User: A methionine, followed by a proline, sits in a loop beside the helices of my target, GL23466 from Sophophora. How does a nanobody meet that site?

Target: MSSTNLDYENISQRREKLPQDVCRLIMQGRQAKGLSQKDLASKICEKPQVIGDYEAGRGIPKDQVLAKIERIIGIKLRGKNRGMPLETMGKKK

Starting binder: QLQLVESGGGLVQPGGSLRLSCEASGFTVRNYYMAWYRQAPGKQRELVAFINLIDQIFYADSVKGRFTISRDNAKNTVYLQMNSLRPEDTAIYYCAKVETLFYGRVKVYWGKGTPVTVSS

In silico complex, binder last:
Amino acid sequence: MSSTNLDYENISQRREKLPQDVCRLIMQGRQAKGLSQKDLASKICEKPQVIGDYEAGRGIPKDQVLAKIERIIGIKLRGKNRGMPLETMGKKK
Amino acid sequence: QLQLVESGGGLVQPGGSLRLSCEASGFTVRNYYMAWYRQAPGKQRELVAFINLIDQIFYADSVKGRFTISRDNAKNTVYLQMNSLRPEDTAIYYCAKVETLFYGRVKVYWGKGTPVTVSS
Repeated sequence: MSSTNLDYENISQRREKLPQDVCRLIMQGRQAKGLSQKDLASKICEKPQVIGDYEAGRGIPKDQVLAKIERIIGIKLRGKNRGMPLETMGKKK
Repeated sequence: QLQLVESGGGLVQPGGSLRLSCEASGFTVRNYYMAWYRQAPGKQRELVAFINLIDQIFYADSVKGRFTISRDNAKNTVYLQMNSLRPEDTAIYYCAKVETLFYGRVKVYWGKGTPVTVSS
């Protein structure tokens, strides 16, 4: 599979806002599940404003929050394979 | 009720090209992860190309630069343009709809497949 080296560089900076594609993945993945921003925030035990901020690219993201979002929407938001389903689309169980 | 119908496979010489089509019914291809997989004789089915919800595209390393996935939402159809074909591309090619579930699980809906043979 192809990789993107830009994801690695963005993660190592830590003080950068979310890339626009990640913001769009969060929004589209949430909507595909039929979840409001408040619904998603509740599922990951965060304040409702956190989802709005992440989808708009406001503030500095936290890896732990991104990990929780990934688990609910099923989409990788970090690393070289971001944009792919969280579980492998391959041959594994 | 959901259907994925592949077409466009066949016999081609090395270096040739084929265009596979996957016409979907029962759902809108725009709203889902859509993928092409292939299965060579005696091998496991493997991912070839994939397009996500925001039109980002992913290719297996073995086909990158030679294959192009695209989506025509008006025709509810996904394509795989295969150029510079090699004998190792010989396989049955499957269109797939990939639905993400909560907690990272996926459900894959398969088409029936279209055979591609690359030989001189």

Reply: The binder's CDR1 and CDR2 touch that pair, target M84 and P85, while CDR2 and CDR3 also reach the helices. All structures and binding effects here are computed, not measured. Numbering runs sequentially along each chain, without an antibody scheme. Each mutant is made from the template, meaning the best design so far.

User: With Y33L/I54H, is binding tightened or loosened?

Reply: Greatly loosened, by prediction. In CDR1, Y33 lies against target I75, M84 and P85 and hydrogen-bonds to the G83 backbone. In CDR2, I54 nestles among target D21, R24, L25 and Q28. The mutant cannot be placed reliably, so its contacts are unknown, and neither mutation can be singled out.

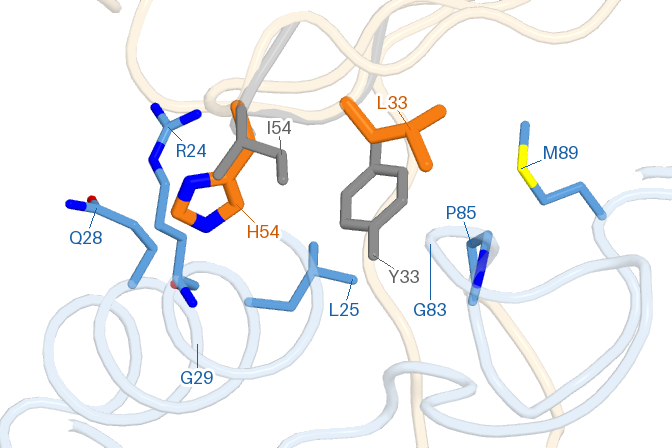
Y33L/I54H overlaid on the template's pose near target L25, Q28 and P85, with old side chains gray, new ones orange and target residues blue. In every panel, a dashed line is a polar contact in that particular model; the description keeps to bonds found in a majority of the models.

User: Weaker or stronger: the binder with T100S?

Reply: Weaker, as modelled. T100 in CDR3 hydrogen-bonds to target K33 and the I73 backbone, and rests against G74 and P85. Serine adds a bond to the target's G74 backbone, but loses the packing and one of two bonds to K33. Threonine's methyl group probably fills space and helps orient the hydroxyl.

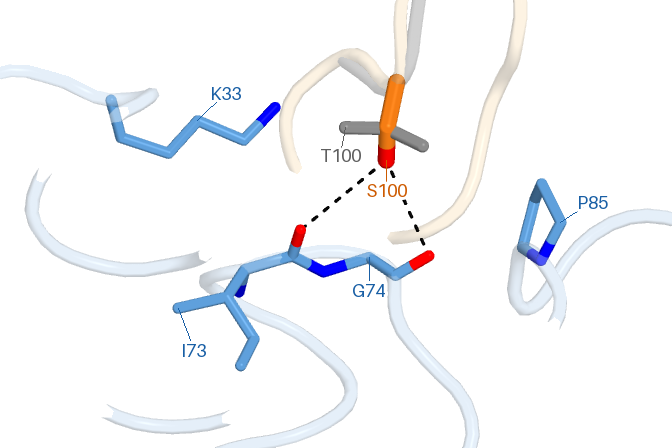
T100S beside target K33, I73, G74 and P85.

User: Does the F58E mutant bind more tightly or more loosely than the template?

Reply: More loosely, the prediction says. The F58 ring in CDR2 covers target G83 and M84, whereas glutamate reaches only M84. A charged group is probably a poor substitute for a flat, nonpolar face against backbone and methionine.

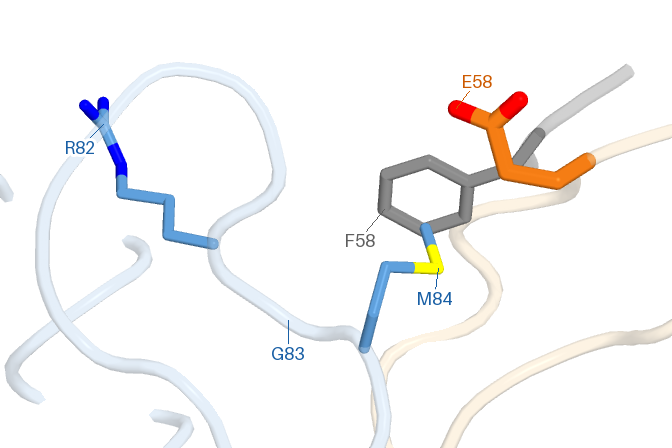
F58E beside target R82, G83 and M84.

User: What happens to affinity when N31G/V106L is introduced?

Reply: Predicted affinity rises, and this mutant becomes the template. In CDR3, V106 leans on target E87, while the longer leucine reaches P85, plausibly a better nonpolar partner. In CDR1, N31 has no lasting contact, and glycine only grazes target Q28. Either mutation could be responsible.

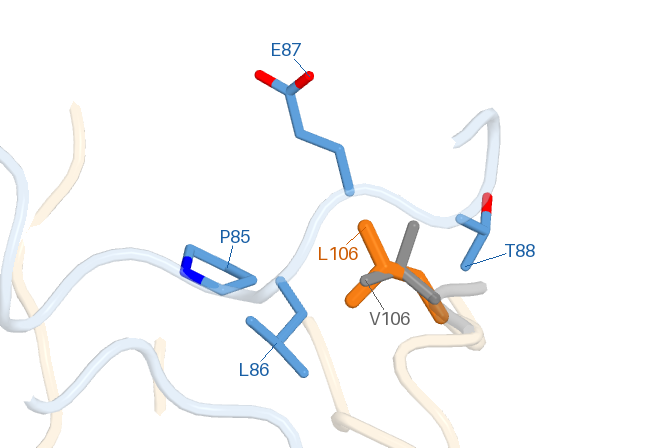
V106L beside target P85, L86 and E87.

User: Does Q56R/Y103E tighten or loosen binding?

Reply: It is predicted to loosen it greatly. In CDR2, Q56 hydrogen-bonds to target D21; arginine forms a salt bridge there and bonds to the target's R82 backbone, but approaches R82's positive charge. In CDR3, E103 keeps a backbone bond to target R71 and swaps tyrosine's packing for a salt bridge. Binder F102 also loses target K43. Repulsion and lost packing may outweigh both bridges.

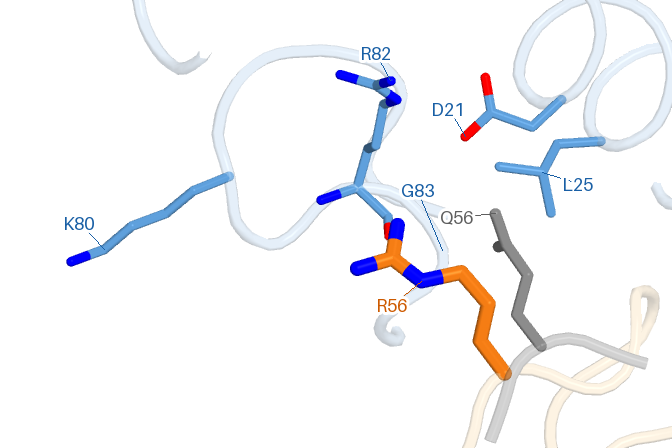
Q56R beside target D21 and R82.

User: Is the binder weaker or stronger with G104P?

Reply: Weaker, by prediction. G104 in CDR3 brushes target R71, L86 and E87. Proline brushes only E87, and binder F102 loses target K43. Proline restricts the backbone and lacks an amide hydrogen, which may not suit this loop.

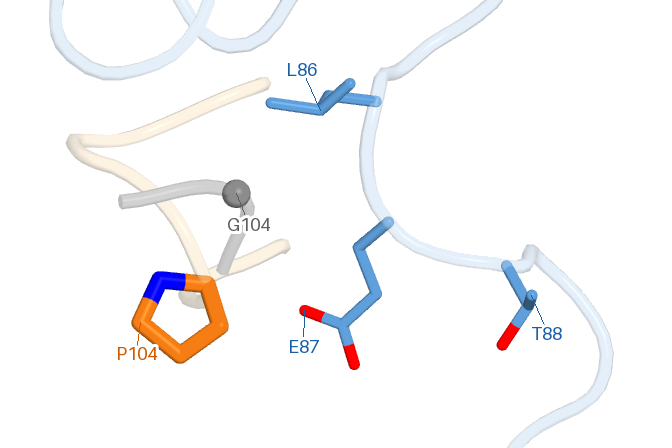
G104P beside target L86, E87 and T88.

User: Does I54H/F58E bind more tightly or more loosely than the template?

Reply: Far more loosely, as computed. It replaces both the isoleucine on the target's D21 to Q28 helix and the ring on target G83 and M84, and no dependable pose emerges. Since F58E alone costs less on an earlier template, the polar histidine probably adds to the damage.

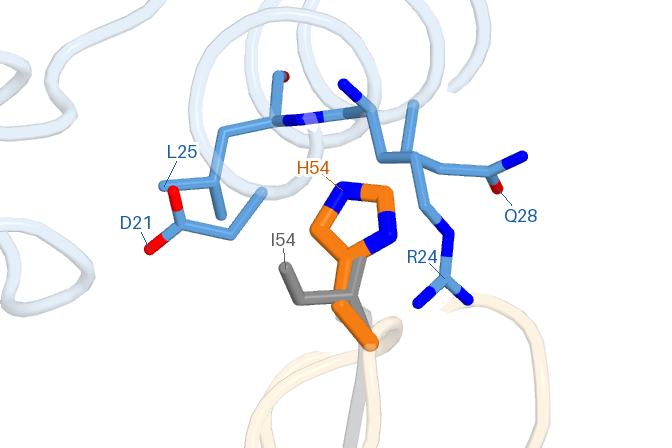
I54H overlaid on the template's pose near target D21, R24, L25 and Q28.

User: What does F102L/R105N do to affinity?

Reply: Modelled affinity falls. In CDR3, F102 spans target K33, K43 and I72, while leucine keeps only I72. R105 has no stable contact, and asparagine merely skims target E87. Losing the ring against two lysines is a plausible cause, though the mutations are not separated.

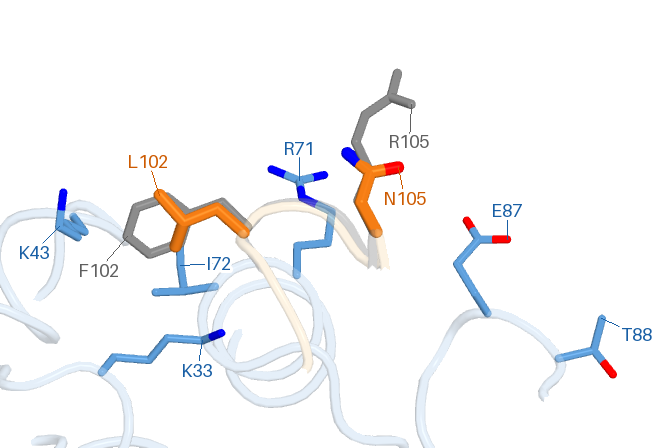
F102L/R105N beside target K33, K43, I72 and E87.

User: With L53F, is binding tightened or loosened?

Reply: Loosened, going by the prediction. L53 in CDR2 touches target Q28 and I75. Phenylalanine keeps both and adds L25, but binder Y33 loses target I75 and binder I54 loses target Q28. The larger ring seems to crowd its neighbours.

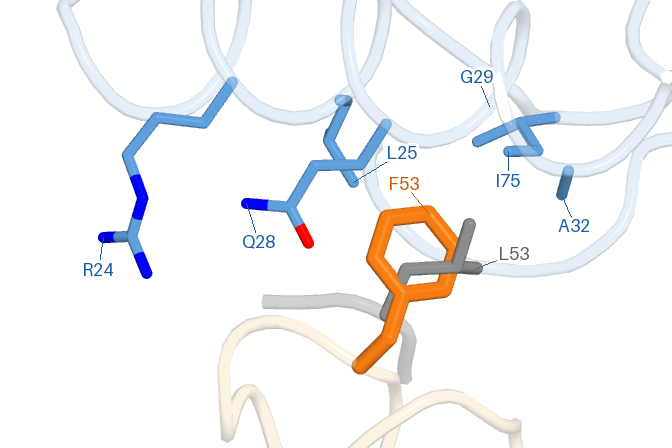
L53F beside target L25, Q28 and I75.

User: Weaker or stronger with Y33D?

Reply: Stronger, as modelled, so it joins the template. Tyrosine contacts target I75, G83, M84 and P85, with a hydrogen bond to the G83 backbone, whereas aspartate holds no steady contact. Binder T100 gains a hydrogen bond to target K33, but the contacts do not really explain why giving up so much packing helps.

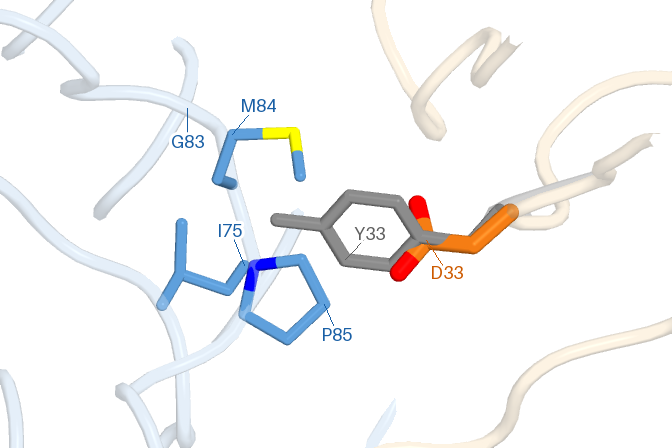
Y33D beside target I75, G83, M84 and P85.

User: Does L53N/G104Q hold the target more tightly or more loosely than this template?

Reply: Far more loosely, by prediction. Asparagine gives up leucine's packing against target Q28 and I75, and just grazes Q28. Glutamine settles against target L86, which glycine only brushes, and binder F102 gains target L35. The cost may lie in lost nonpolar contact, lost glycine flexibility, or both.

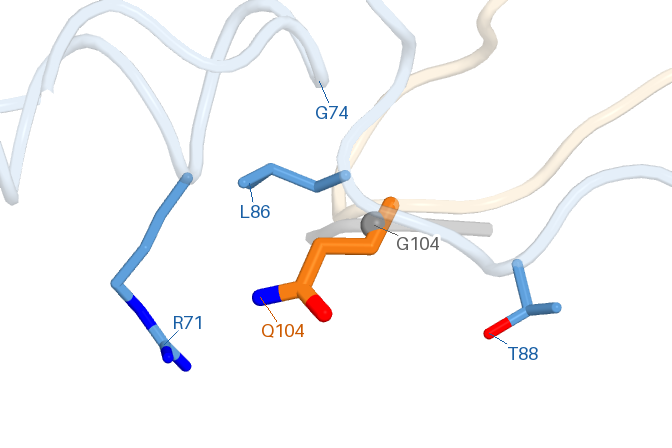
G104Q beside target R71, L86 and T88.

User: What happens to affinity with Y32V/V108L?

Reply: Computed affinity rises, and both mutations carry forward. Binder position 32 in CDR1 has no lasting contact before or after. In CDR3, leucine reaches target K92, which V108 does not, and binder G104 gains a backbone hydrogen bond with target E87. A better hold on the target's tail may be the reason, although Y32V could act indirectly.

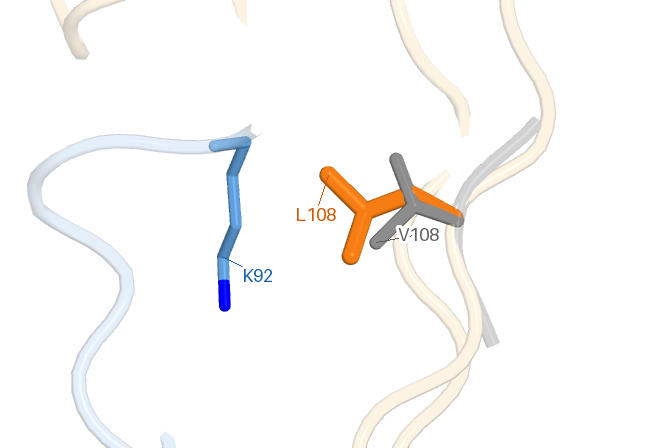
V108L beside target K92.

User: Is binding tightened or loosened by Q56Y/F58E?

Reply: Sharply loosened, in the prediction. Tyrosine keeps glutamine's hydrogen bond to target D21 and also presses against it, while binder I54 loses that residue. Glutamate again keeps target M84 but not G83. F58E is already unfavorable alone, and the bulky tyrosine may compound that by displacing I54.

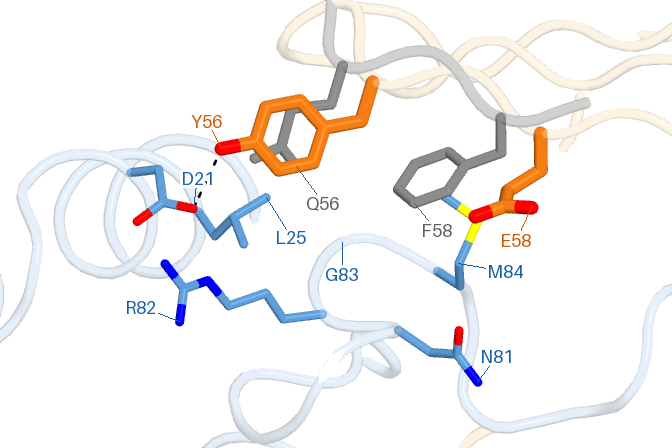
Q56Y/F58E beside target D21, G83 and M84.

User: Weaker or stronger: the T100P/L106V mutant?

Reply: Weaker, as computed. Proline keeps the backbone bond to target K33 and contact with G74, but loses threonine's other hydrogen bonds and its contact with P85. Valine keeps a backbone bond to target E87 without leucine's packing against P85 and E87. Several framework contacts with the target's tail also go. Both mutations could contribute.

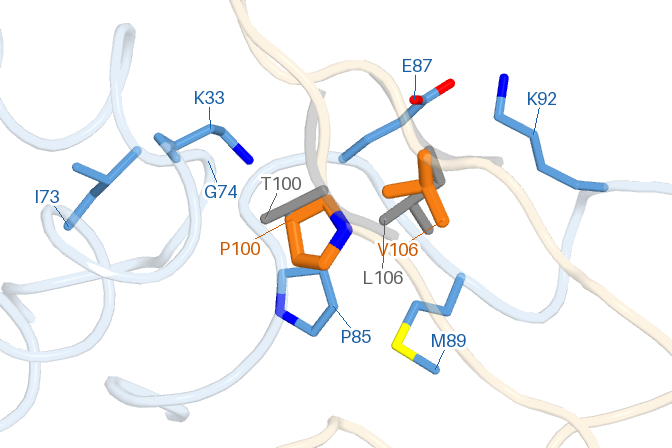
T100P/L106V beside target K33, G74, P85 and E87.

User: Does R105Y bind more tightly or more loosely than the template?

Reply: More loosely, by prediction. Arginine and tyrosine both just skim target E87, so local contacts do not explain it. Farther away, binder F58 gains target N81, while framework Y37, Q44 and R45 lose contacts with target K91 and K92, which suggests an indirect effect.

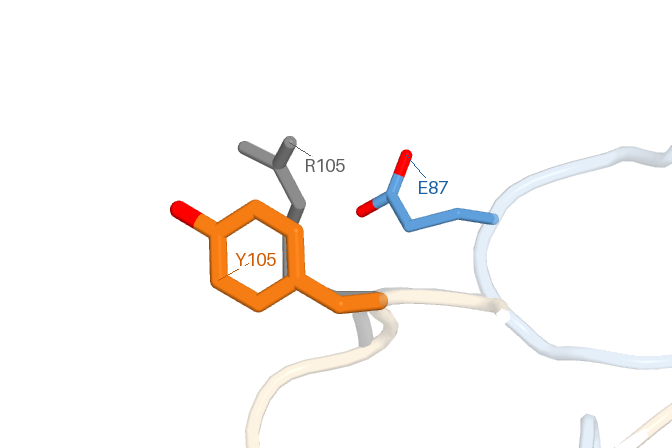
R105Y beside target E87.

User: What happens to affinity with T100P alone?

Reply: Predicted affinity falls, even with binder L106 in place. The bond to the target's I73 backbone, one bond to K33 and the P85 contact disappear again, along with framework contacts to target G90 and K92. Taken with serine, this suggests that the position uses both threonine's hydroxyl and its methyl.

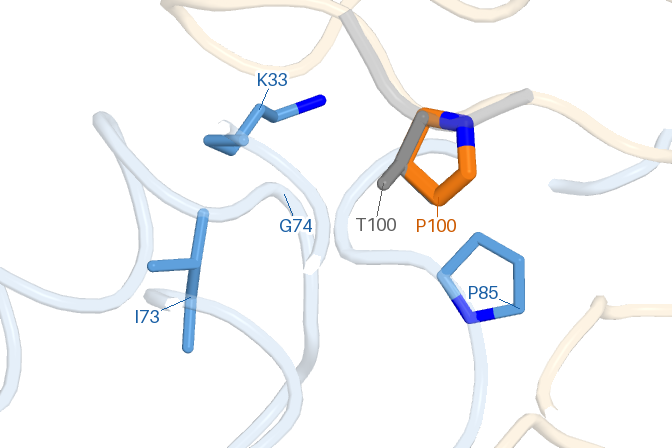
T100P beside target K33, I73, G74 and P85.

User: With I54P/F58M, is binding tightened or loosened?

Reply: Greatly loosened, as modelled. In the template, I54 lies on the target helix around L25, and F58 on target G83 and M84. The mutant has no trustworthy placement for comparison. Proline may distort CDR2, and methionine lacks a flat ring, but their shares are unknown.

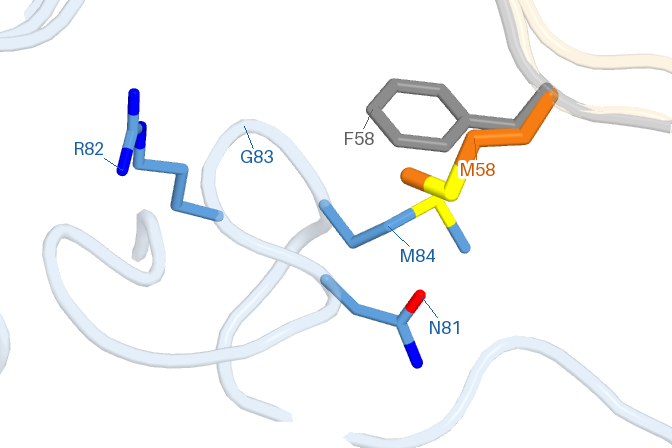
F58M overlaid on the template's pose near target N81, R82, G83 and M84.

User: Is the binder weaker or stronger with F50V?

Reply: Much weaker, by prediction. F50 in CDR2 spans target M84, P85 and M89, while valine reaches only M84. Framework Y37 and Q44 lose their hold on the target's tail, and new contacts from binder D33 and F58 do not compensate. Valine is probably too small for this nonpolar cluster.

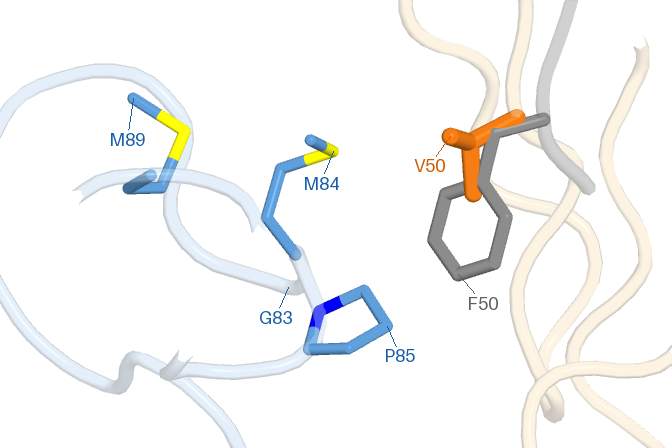
F50V beside target M84, P85 and M89.

User: Does F50I/F102Y bind more tightly or more loosely than the template?

Reply: More loosely, as computed. Isoleucine retains target M84 and P85 but misses M89, which framework Y37 and L47 also lose. Tyrosine retains target K33 and I72 but misses K43. The milder loss than with valine fits a need for bulk at binder position 50, though F102Y blurs the comparison.

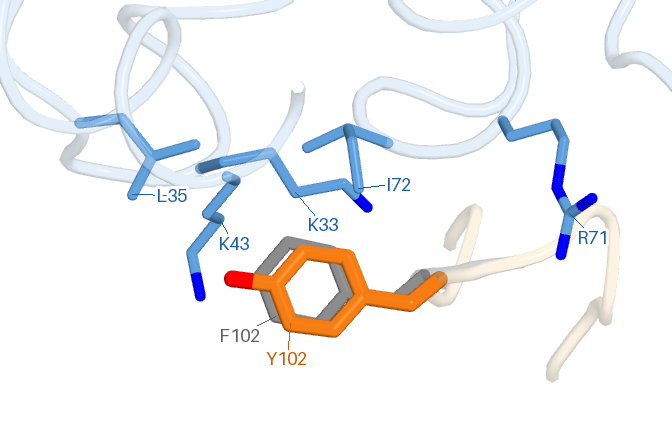
F102Y beside target K33, K43 and I72.

User: Which design is best overall?

Reply: The one carrying N31G/Y32V/Y33D/V106L/V108L. It is predicted to bind far better than the start, with a confidently modelled interface.

Its sequence: QLQLVESGGGLVQPGGSLRLSCEASGFTVRGVDMAWYRQAPGKQRELVAFINLIDQIFYADSVKGRFTISRDNAKNTVYLQMNSLRPEDTAIYYCAKVETLFYGRLKLYWGKGTPVTVSS

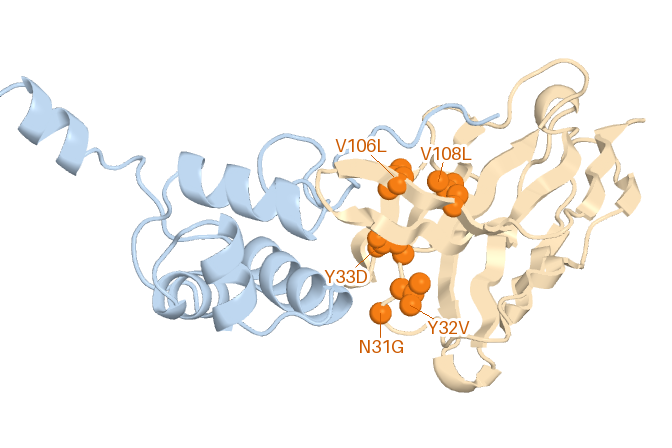
The whole final complex, with the target pale blue, the binder pale orange and side chains that differ from the start as orange spheres.

User: What does this target want from a binder?

Reply: The predictions favor aromatic cover for the target's methionine-rich loop, with binder F50 over M84, P85 and M89, and binder F58 over G83 and M84. Along the target's D21 to Q28 helix, they favor the binder's medium-sized aliphatic L53 and I54 and a neutral hydrogen bonder, Q56, although the last two are only changed alongside other mutations.

In CDR3, they favor threonine at 100 for hydrogen bonding and packing together, phenylalanine at 102 and glycine at 104. Leucines at 106 and 108, each introduced with a second mutation, reach target P85 and K92, while the framework holds the target's tail from M89 to K92. Binder position 33 does not need its ring.

The predictions disfavor shrinking binder F50, putting a negative charge at 58, enlarging L53 to a ring, placing proline at 100 or 104, and replacing R105 with tyrosine. An added contact or salt bridge tends not to pay when established packing is lost with it.